The target is a lysozyme inhibitor LprI family protein from Gammaproteobacteria.

Target sequence: MRNIVILITFLSFQSMADVKDEDCFNKQYLPEINNCFNNKLSINRGNLEKEYKKLETYLSNSQDHKKYLEDIIKNKQEWEKVTNDFCKLESYFVEEKTITHKIQFNQCMDRKIKHQILEVTNLYGIVSSMM

Starting minibinder sequence: MSEERIEQYKKDVDELISSAKGLDEEKKKKIKEYAKNVLEAIVKAKSEEEAKYAIEVLKDKVSNPKFRSFLFSYLNKRRKEILKEKS

This is the structural model for those sequences.
């Protein structure tokens, strides 16, 4: 009986931990919806940085890859600027100093970051196979 | 459904519509009134279909597709919450 209670607790915890792409509109009010998008974006920014770190660490182990690594870092910085600018354009028709703008801008950024995680992960697979 | 929660939903809708660019203040005022009436109709709705129809009436009042999608996402989630509490 005590072991069954522990197993039920683990199953509930595991189910909550497996929720990705949380639908932040499940929150009740705009401030809570905004907090949900802020947290989701923060997590995905961290995941993107982890993928870049894997790639950068792999490439930094050899001087033969120095120029390629420098080009990747430059591309990363340019991607960040272009993406931020695009999400400002996508949210242009909402007043900038509103919670609605913050949510819509962060939705755009989160979408772009999730896509970039896949791109950097794929690039790591290519690099680790070929170099 | 508490009156306090419905009033907060109305405040959220007011903020959403106030944030839109490209609508004059008279059009914003009319859209705000429509949206508040939608919330009241959802509270009074006797079926899921009645509540969904109340939201659909706004479809031709909001032309910006991103803003309409956001407003409808908010309203549809509040609809589900309101109906859940009535059952």
């Amino acid at each position: 009986m005590r072991n069954i209670v522990i197993l039920i607790t683990f199953l509930s915890f595991q189910s909550m931990a497996d929720v990705k792409d949380e639908d932040c509109f499940n929150k009740q009010y705009l401030p809570e919806i905004n907090n949900c998008f802020n947290n989701k974006l923060s997590i995905n920014r961290g995941n993107l940085e982890k993928e870049y770190k894997k790639l950068e660490t792999y490439l930094s182990n050899s001087q033969d890859h120095k120029k390629y690594l420098e080009d990747i870092i430059k591309n990363k910085q340019e991607w960040e600027k272009v993406t931020n600018d695009f999400c400002k354009l996508e949210s242009y028709f909402v007043e900038e100093k509103t919670i609605t703008h913050k949510i819509q801008f962060n939705q755009c950024m989160d979408r772009k970051i999730k896509h970039q995680i896949l791109e950097v992960t794929n690039l790591y697979g290519i690099v680790s196979s070929m170099m | 459904m508490s009156e306090e929660r419905i009033e907060q939903y109305k405040k959220d809708v007011d903020e959403l519509i106030s944030s839109a660019k490209g609508l004059d203040e008279e059009k914003k005022k009319k859209i705000k009134e429509y949206a508040k009436n939608v919330l009241e109709a959802i509270v009074k709705a006797k079926s899921e279909e009645e509540a969904k129809y109340a939201i659909e009436v706004l479809k031709d009042k909001v032309s910006n597709p991103k803003f309409r999608s956001f407003l409808f996402s908010y309203l549809n989630k509040r609809r589900k919450e309101i109906l859940k509490e009535k059952s």

All structures and binding effects here are computed predictions, and none comes from an experiment.

True or false: editing the starting binder, our first baseline, with D12S, F70W and Y74R would boost its predicted affinity.

Result: False; predicted affinity goes down. In the baseline, D12 on the binder's helix 1 hydrogen-bonds to the backbone of target L30. On helix 4, F70 rests against target F25, L30, T100, I103 and Q104, and Y74 against target F25 and I33. The variant cannot be placed reliably on the target. Extra bulk and charge may disrupt this largely hydrophobic patch, though no edit is tested alone.

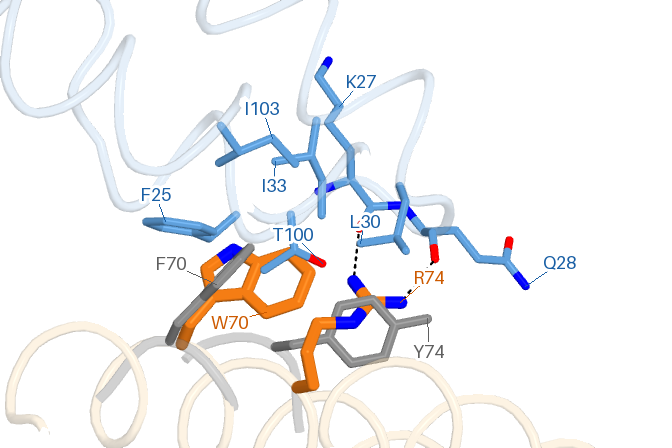
F70W and Y74R near target F25, L30, I33 and I103, with old side chains gray, new ones orange and target residues blue. Only one of the repeated predictions is pictured each time, with dashes for its possible hydrogen bonds; the description keeps to bonds found in a majority of the models.

Compare the S19H, S73E variant with the baseline: which is predicted to bind more tightly?

Result: The baseline. Binder S19, on helix 1, touches target T98 and forms a backbone-to-backbone hydrogen bond with target E95. Binder S73, on helix 4, lies against target F25. The variant has no dependable bound position, perhaps because histidine fits poorly or glutamate puts charge beside an aromatic ring.

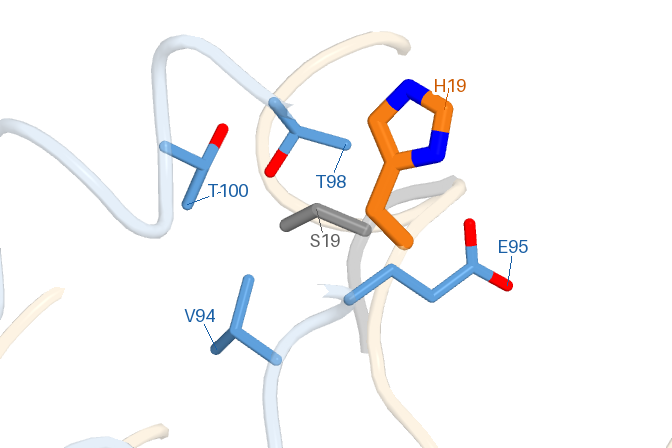
S19H beside target V94, E95, T98 and T100.

Do N64S, S73P and E81N strengthen the binder's modelled hold on the target?

Result: No, predicted binding stays roughly where it was. Binder loop residue N64 only grazes target F93, and neither S64 nor P73 keeps a consistent contact. On helix 4, N81 brushes target N26 and Q28, much as E81 brushed Q28. Elsewhere, binder R5 gains a hydrogen bond to target Q28. The serine at 73 appears dispensable in this combination, and the baseline stays.

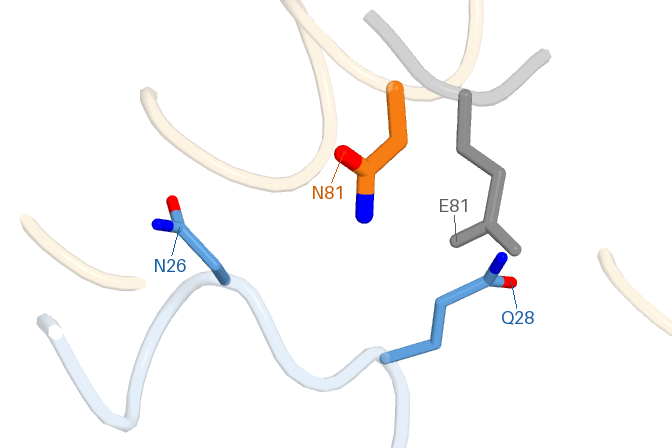
E81N beside target N26 and Q28.

Explain whether the E15I, S19W variant gains or loses predicted affinity compared with the baseline.

Result: It loses predicted affinity. Binder E15, on helix 1, leans on target L30 and I99, so isoleucine seems a reasonable chemical match. Yet no convincing complex emerges. Tryptophan may not fit where S19 approaches target E95, but either edit could be responsible.

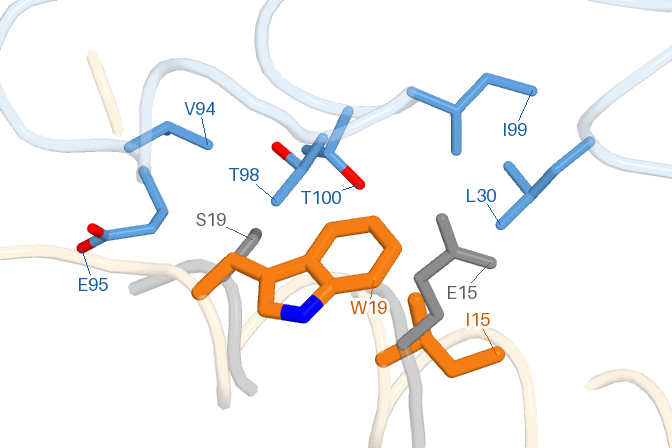
S19W and E15I with target L30, E95, T98 and I99.

True or false: with D12V, L16F and R78H, the binder is no longer predicted to bind as well as the baseline.

Result: True, it is predicted to bind less well, and its placement is uncertain. Valine cannot make the side-chain hydrogen bond from D12 to target L30. Phenylalanine enlarges binder L16, which sits on helix 1 against target L30 and T100. On helix 4, R78 hydrogen-bonds to the backbone of target F25 and K27, which the shorter histidine may not reach.

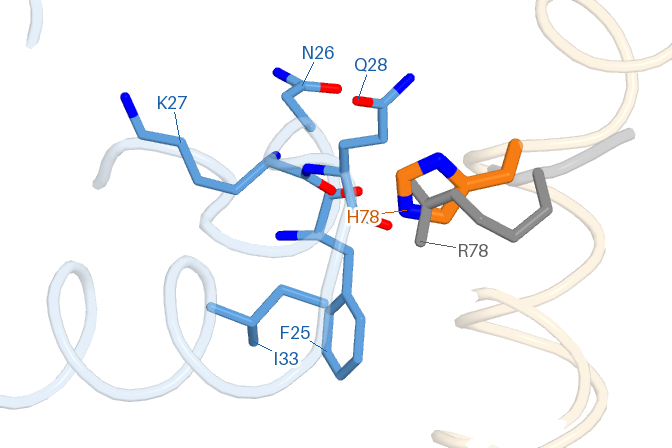
R78H near target F25, K27 and Q28, with the variant laid onto the earlier design's pose.

True or false: K21G and E81D would boost the binder's predicted affinity.

Result: False; predicted affinity falls. Binder K21, in a loop, lies along target Y92, F93, V94 and E95, hydrogen-bonding to the backbone of Y92 and F93. The variant finds no settled position. Glycine removes the packing side chain and may loosen the loop. That is a likelier cause than shortening the peripheral E81, though the two are not separated.

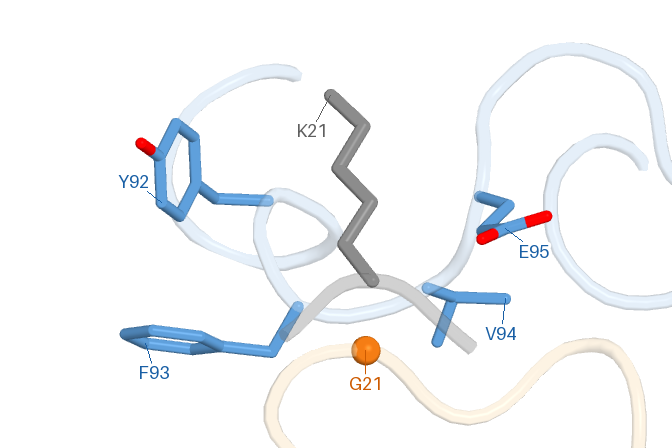
K21G beside target Y92, F93, V94 and E95.

Compare the D12E, K21S, E81D variant with the baseline: which has the tighter modelled binding?

Result: The baseline does; the variant's binding mode is unresolved. Serine, like glycine, lacks the length of K21 to cover the target loop at Y92 to E95. Glutamate keeps the charge of D12 but may misplace it for bonding to target L30. Both K21 variants also carry E81D, which could contribute.

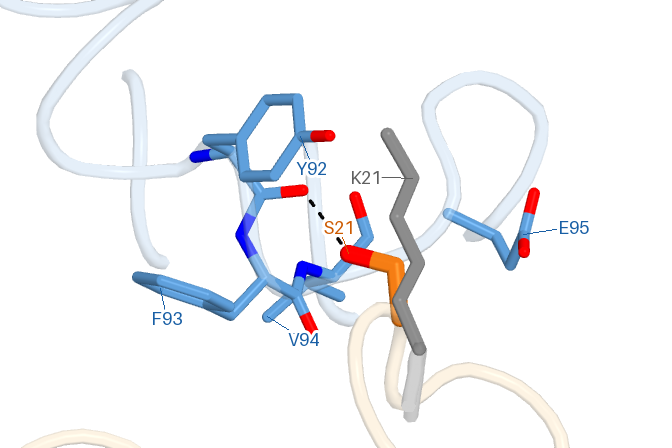
K21S beside target Y92, F93, V94 and E95.

Do R5F and R78L strengthen the binder's predicted grip on the target?

Result: No, predicted binding gets weaker. Binder R5, on helix 1, only skims target Q28 and Y29, while R78 bonds to the target backbone nearby. With both replaced, no trustworthy arrangement appears. Leucine has no side-chain donor for backbone carbonyls, which may explain the loss.

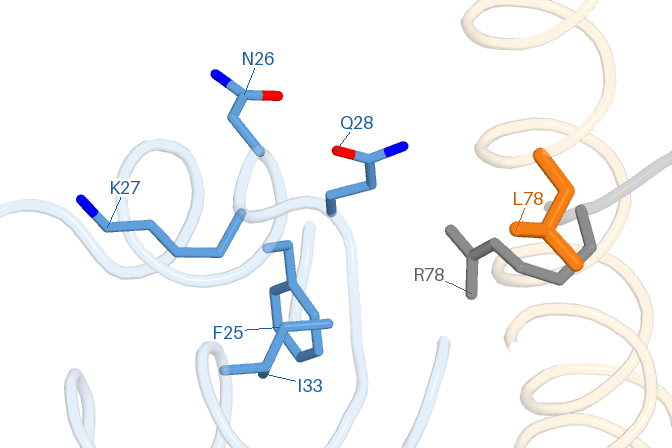
R78L near target F25, K27 and Q28.

Explain whether the N64Y, K66R, S73A variant gains or loses computed affinity relative to the baseline.

Result: It loses computed affinity and has no clear docking position. Binder K66, on helix 4, forms a salt bridge with target E90 but also sits near the positive target R111. A larger arginine might worsen that repulsion, or tyrosine might crowd target F93. The small loss of a hydroxyl beside target F25 in S73A is a less obvious cause.

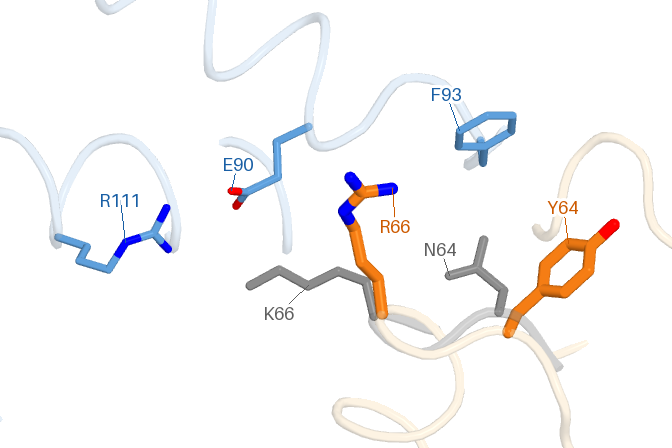
K66R and N64Y with target E90, F93 and R111.

True or false: with R5K and K77V, the binder's predicted binding falls below the baseline's.

Result: False; it is predicted to bind about as well. On helix 4, K77 makes a salt bridge with target D23, hydrogen-bonds to target N26 and touches target F25. V77 keeps only the F25 contact, while K5 settles against target Q28. The polar bonds of K77 therefore seem expendable, unless R5K compensates. The baseline stays.

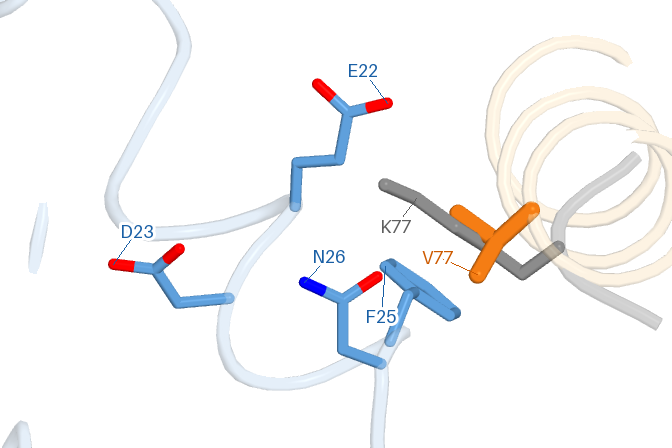
K77V with target E22, D23, F25 and N26.

True or false: S19G and R78A would raise the binder's expected affinity.

Result: False; expected affinity drops, and the complex is poorly defined. Alanine cannot reproduce the bonds from R78 to the backbone of target F25 and K27. Glycine could still bond through its backbone to target E95, but it has no side chain to meet target T98 and may destabilize the helix.

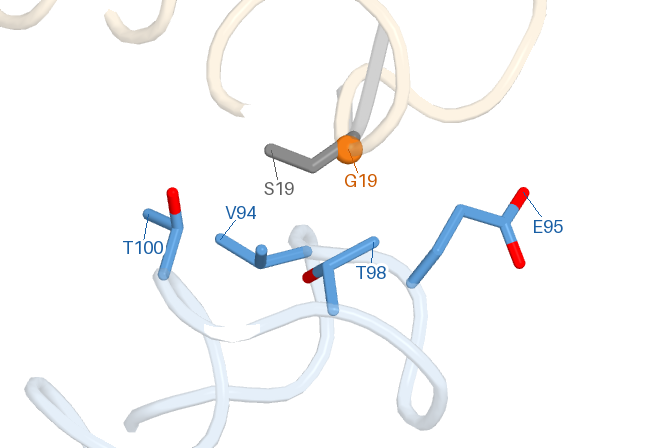
S19G beside target V94, E95, T98 and T100.

Compare the R5I, S19Q variant with the baseline: which is modelled as the tighter binder?

Result: The baseline. Isoleucine removes a charge near target Q28 and Y29, and the variant docks without a reliable orientation. Glutamine is polar like S19, but longer. Since variants with larger and smaller residues at 19 both lose, serine may particularly suit the spot by target E95 and T98, although accompanying edits cloud the inference.

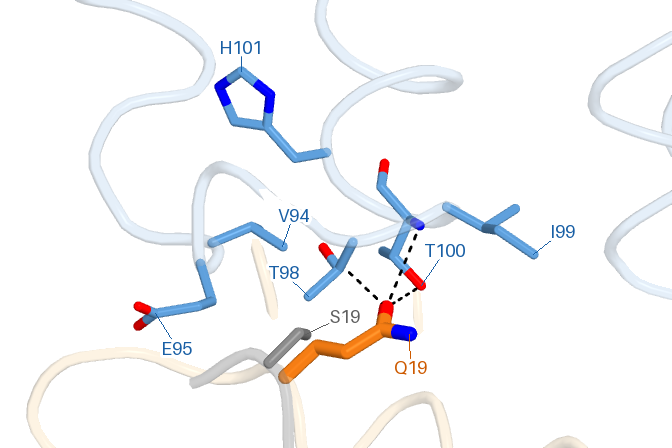
S19Q near target E95, T98, I99 and T100.

Do A20L and R78K strengthen the binder's predicted hold on the target?

Result: Yes, predicted binding is far stronger. Binder loop residue 20 only grazes target F93, whether alanine or leucine. K78 hydrogen-bonds to the backbone of target K27 and Q28, where R78 bonded to F25 and K27. Elsewhere, binder S19 gains a hydrogen bond to target T100 and binder F67 gains contact with it, while binder K77 loses its salt bridge to target D23.

Unlike histidine, leucine or alanine, lysine preserves a long, positive donor at 78, which plausibly suits these backbone carbonyls. Neither edit is isolated, and the contact changes do not clearly explain so large a gain. Both edits enter the new baseline.

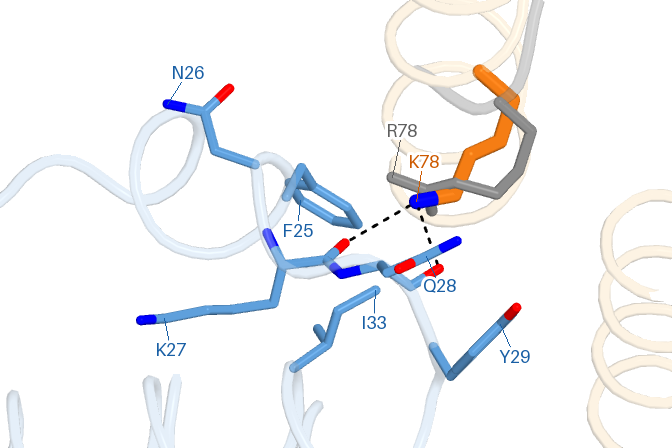
R78K with target F25, K27, Q28 and Y29.

Explain whether the R5W, S19F variant gains or loses predicted affinity against this new baseline.

Result: It loses a great deal of predicted affinity, and no credible complex forms in the model. Binder S19 now hydrogen-bonds to target T100 as well as E95. Phenylalanine has no hydroxyl and may disturb that close approach. Tryptophan also replaces a charge with bulk near target Q28 and Y29.

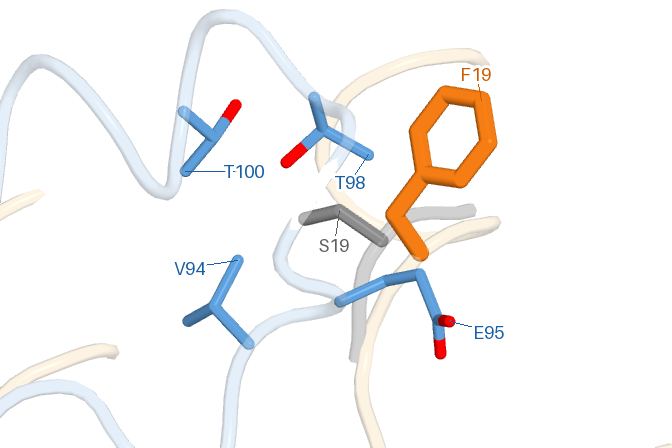
S19F beside target V94, E95, T98 and T100.

True or false: with K66M, F70S and Y74F, the binder is expected to bind less well than the baseline.

Result: True, predicted binding is much weaker and the placement doubtful. Serine strips away the F70 ring that covers target F25, L30 and I103, a plausible main cause. Y74F keeps a ring for target F25 and I33 but drops the hydroxyl. K66M removes a like charge near target R111, and any benefit fails to rescue the combination.

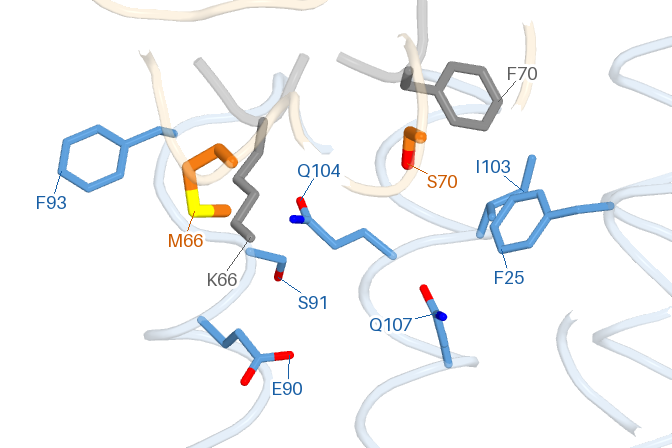
F70S and K66M with target F25, E90, I103 and Q107.

True or false: F70H and E81I would boost the binder's modelled affinity.

Result: False; modelled affinity falls sharply, with no well-defined complex. Binder E81 only brushes target N26, whereas F70 sits among target F25, L30 and I103. Histidine keeps a ring but is smaller and more polar. Together with the tryptophan and serine variants, this suggests that the patch prefers phenylalanine's size and hydrophobicity.

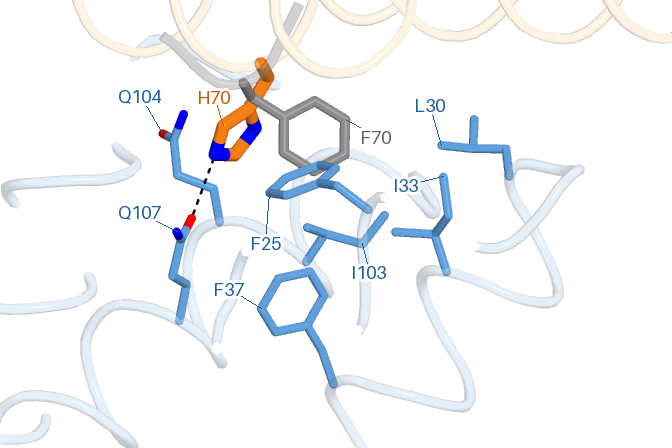
F70H among target F25, L30, I33 and I103.

Compare the Q8R, K77G, E81I variant with the baseline: which is predicted to bind more tightly?

Result: The variant, by a wide margin. On helix 1, R8 rests on target Y29 as Q8 did. G77 only skims target F25 and N26, giving up the N26 hydrogen bond and the E22 contact of K77. I81 now nestles against target Q28. Elsewhere, binder Y9 hydrogen-bonds to target Q28, and binder K66 regains its salt bridge with target E90.

Arginine may interact favorably with the tyrosine ring, and trimming residue 77 may let helix 4 reseat, but the credit cannot be divided. E81I appears here too, which points to F70H as the likelier problem in the previous variant. All three edits join the baseline.

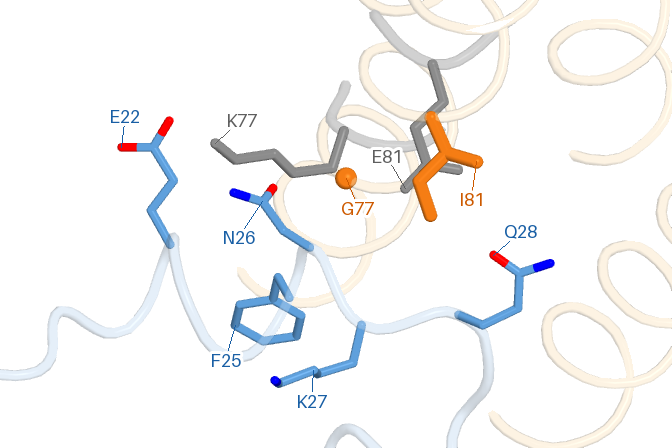
K77G and E81I with target E22, F25, N26 and Q28.

Do S19A and S73E strengthen the binder's computed hold on the target?

Result: No, computed binding gets much weaker, and the variant's position is unreliable. Alanine removes the hydroxyl of S19 beside target E95 and T98, while glutamate again brings charge next to target F25. Both variants containing S73E also change S19, so their effects remain entangled.

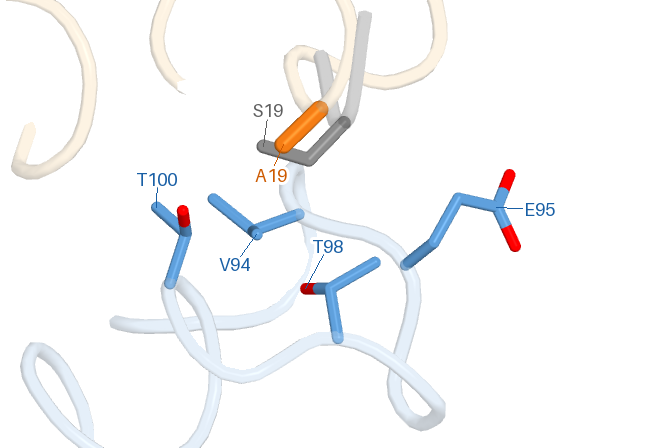
S19A beside target V94, E95, T98 and T100.

The best design overall carries Q8R, A20L, K77G, R78K and E81I. It is predicted to bind far better than the starting binder, with a confidently modelled interface.

Final sequence: MSEERIERYKKDVDELISSLKGLDEEKKKKIKEYAKNVLEAIVKAKSEEEAKYAIEVLKDKVSNPKFRSFLFSYLNGKRKIILKEKS

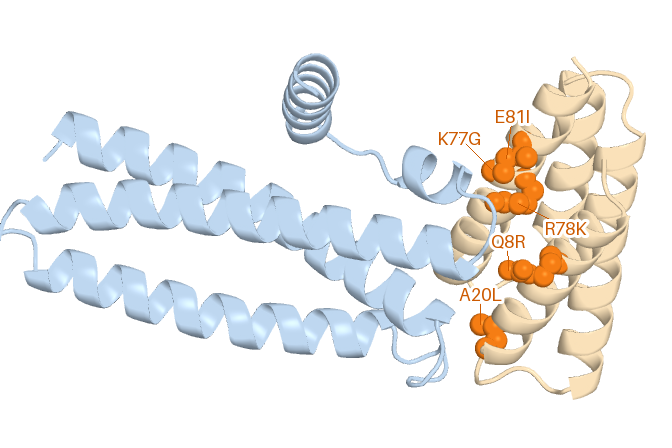
The final complex, with the target pale blue, the binder pale orange and side chains that differ from the start as orange spheres.

The predictions favor a hydrophobic center, with binder F70 against target F25, T100 and I103, and binder Y74 against target L30 and I33. Around it, they favor hydrogen bonds to the target's backbone: a short acid at binder 12 for L30, serine at 19 by E95, lysine at 21 along Y92 to E95, and lysine at 78 for F25, K27 and Q28.

At the edges, binder R5, R8, Y9 and I81 cover target Q28 and Y29, while binder K66 and K80 form salt bridges with target E90 and E22. Binder position 77 tolerates losing its long, charged side chain.

The predictions argue against replacing S19 or F70, shortening K21, removing the long positive side chain at 78, or putting hydrophobic residues at 5 or glutamate at 73. Every variant combines edits, so these preferences are inferences from recurring patterns.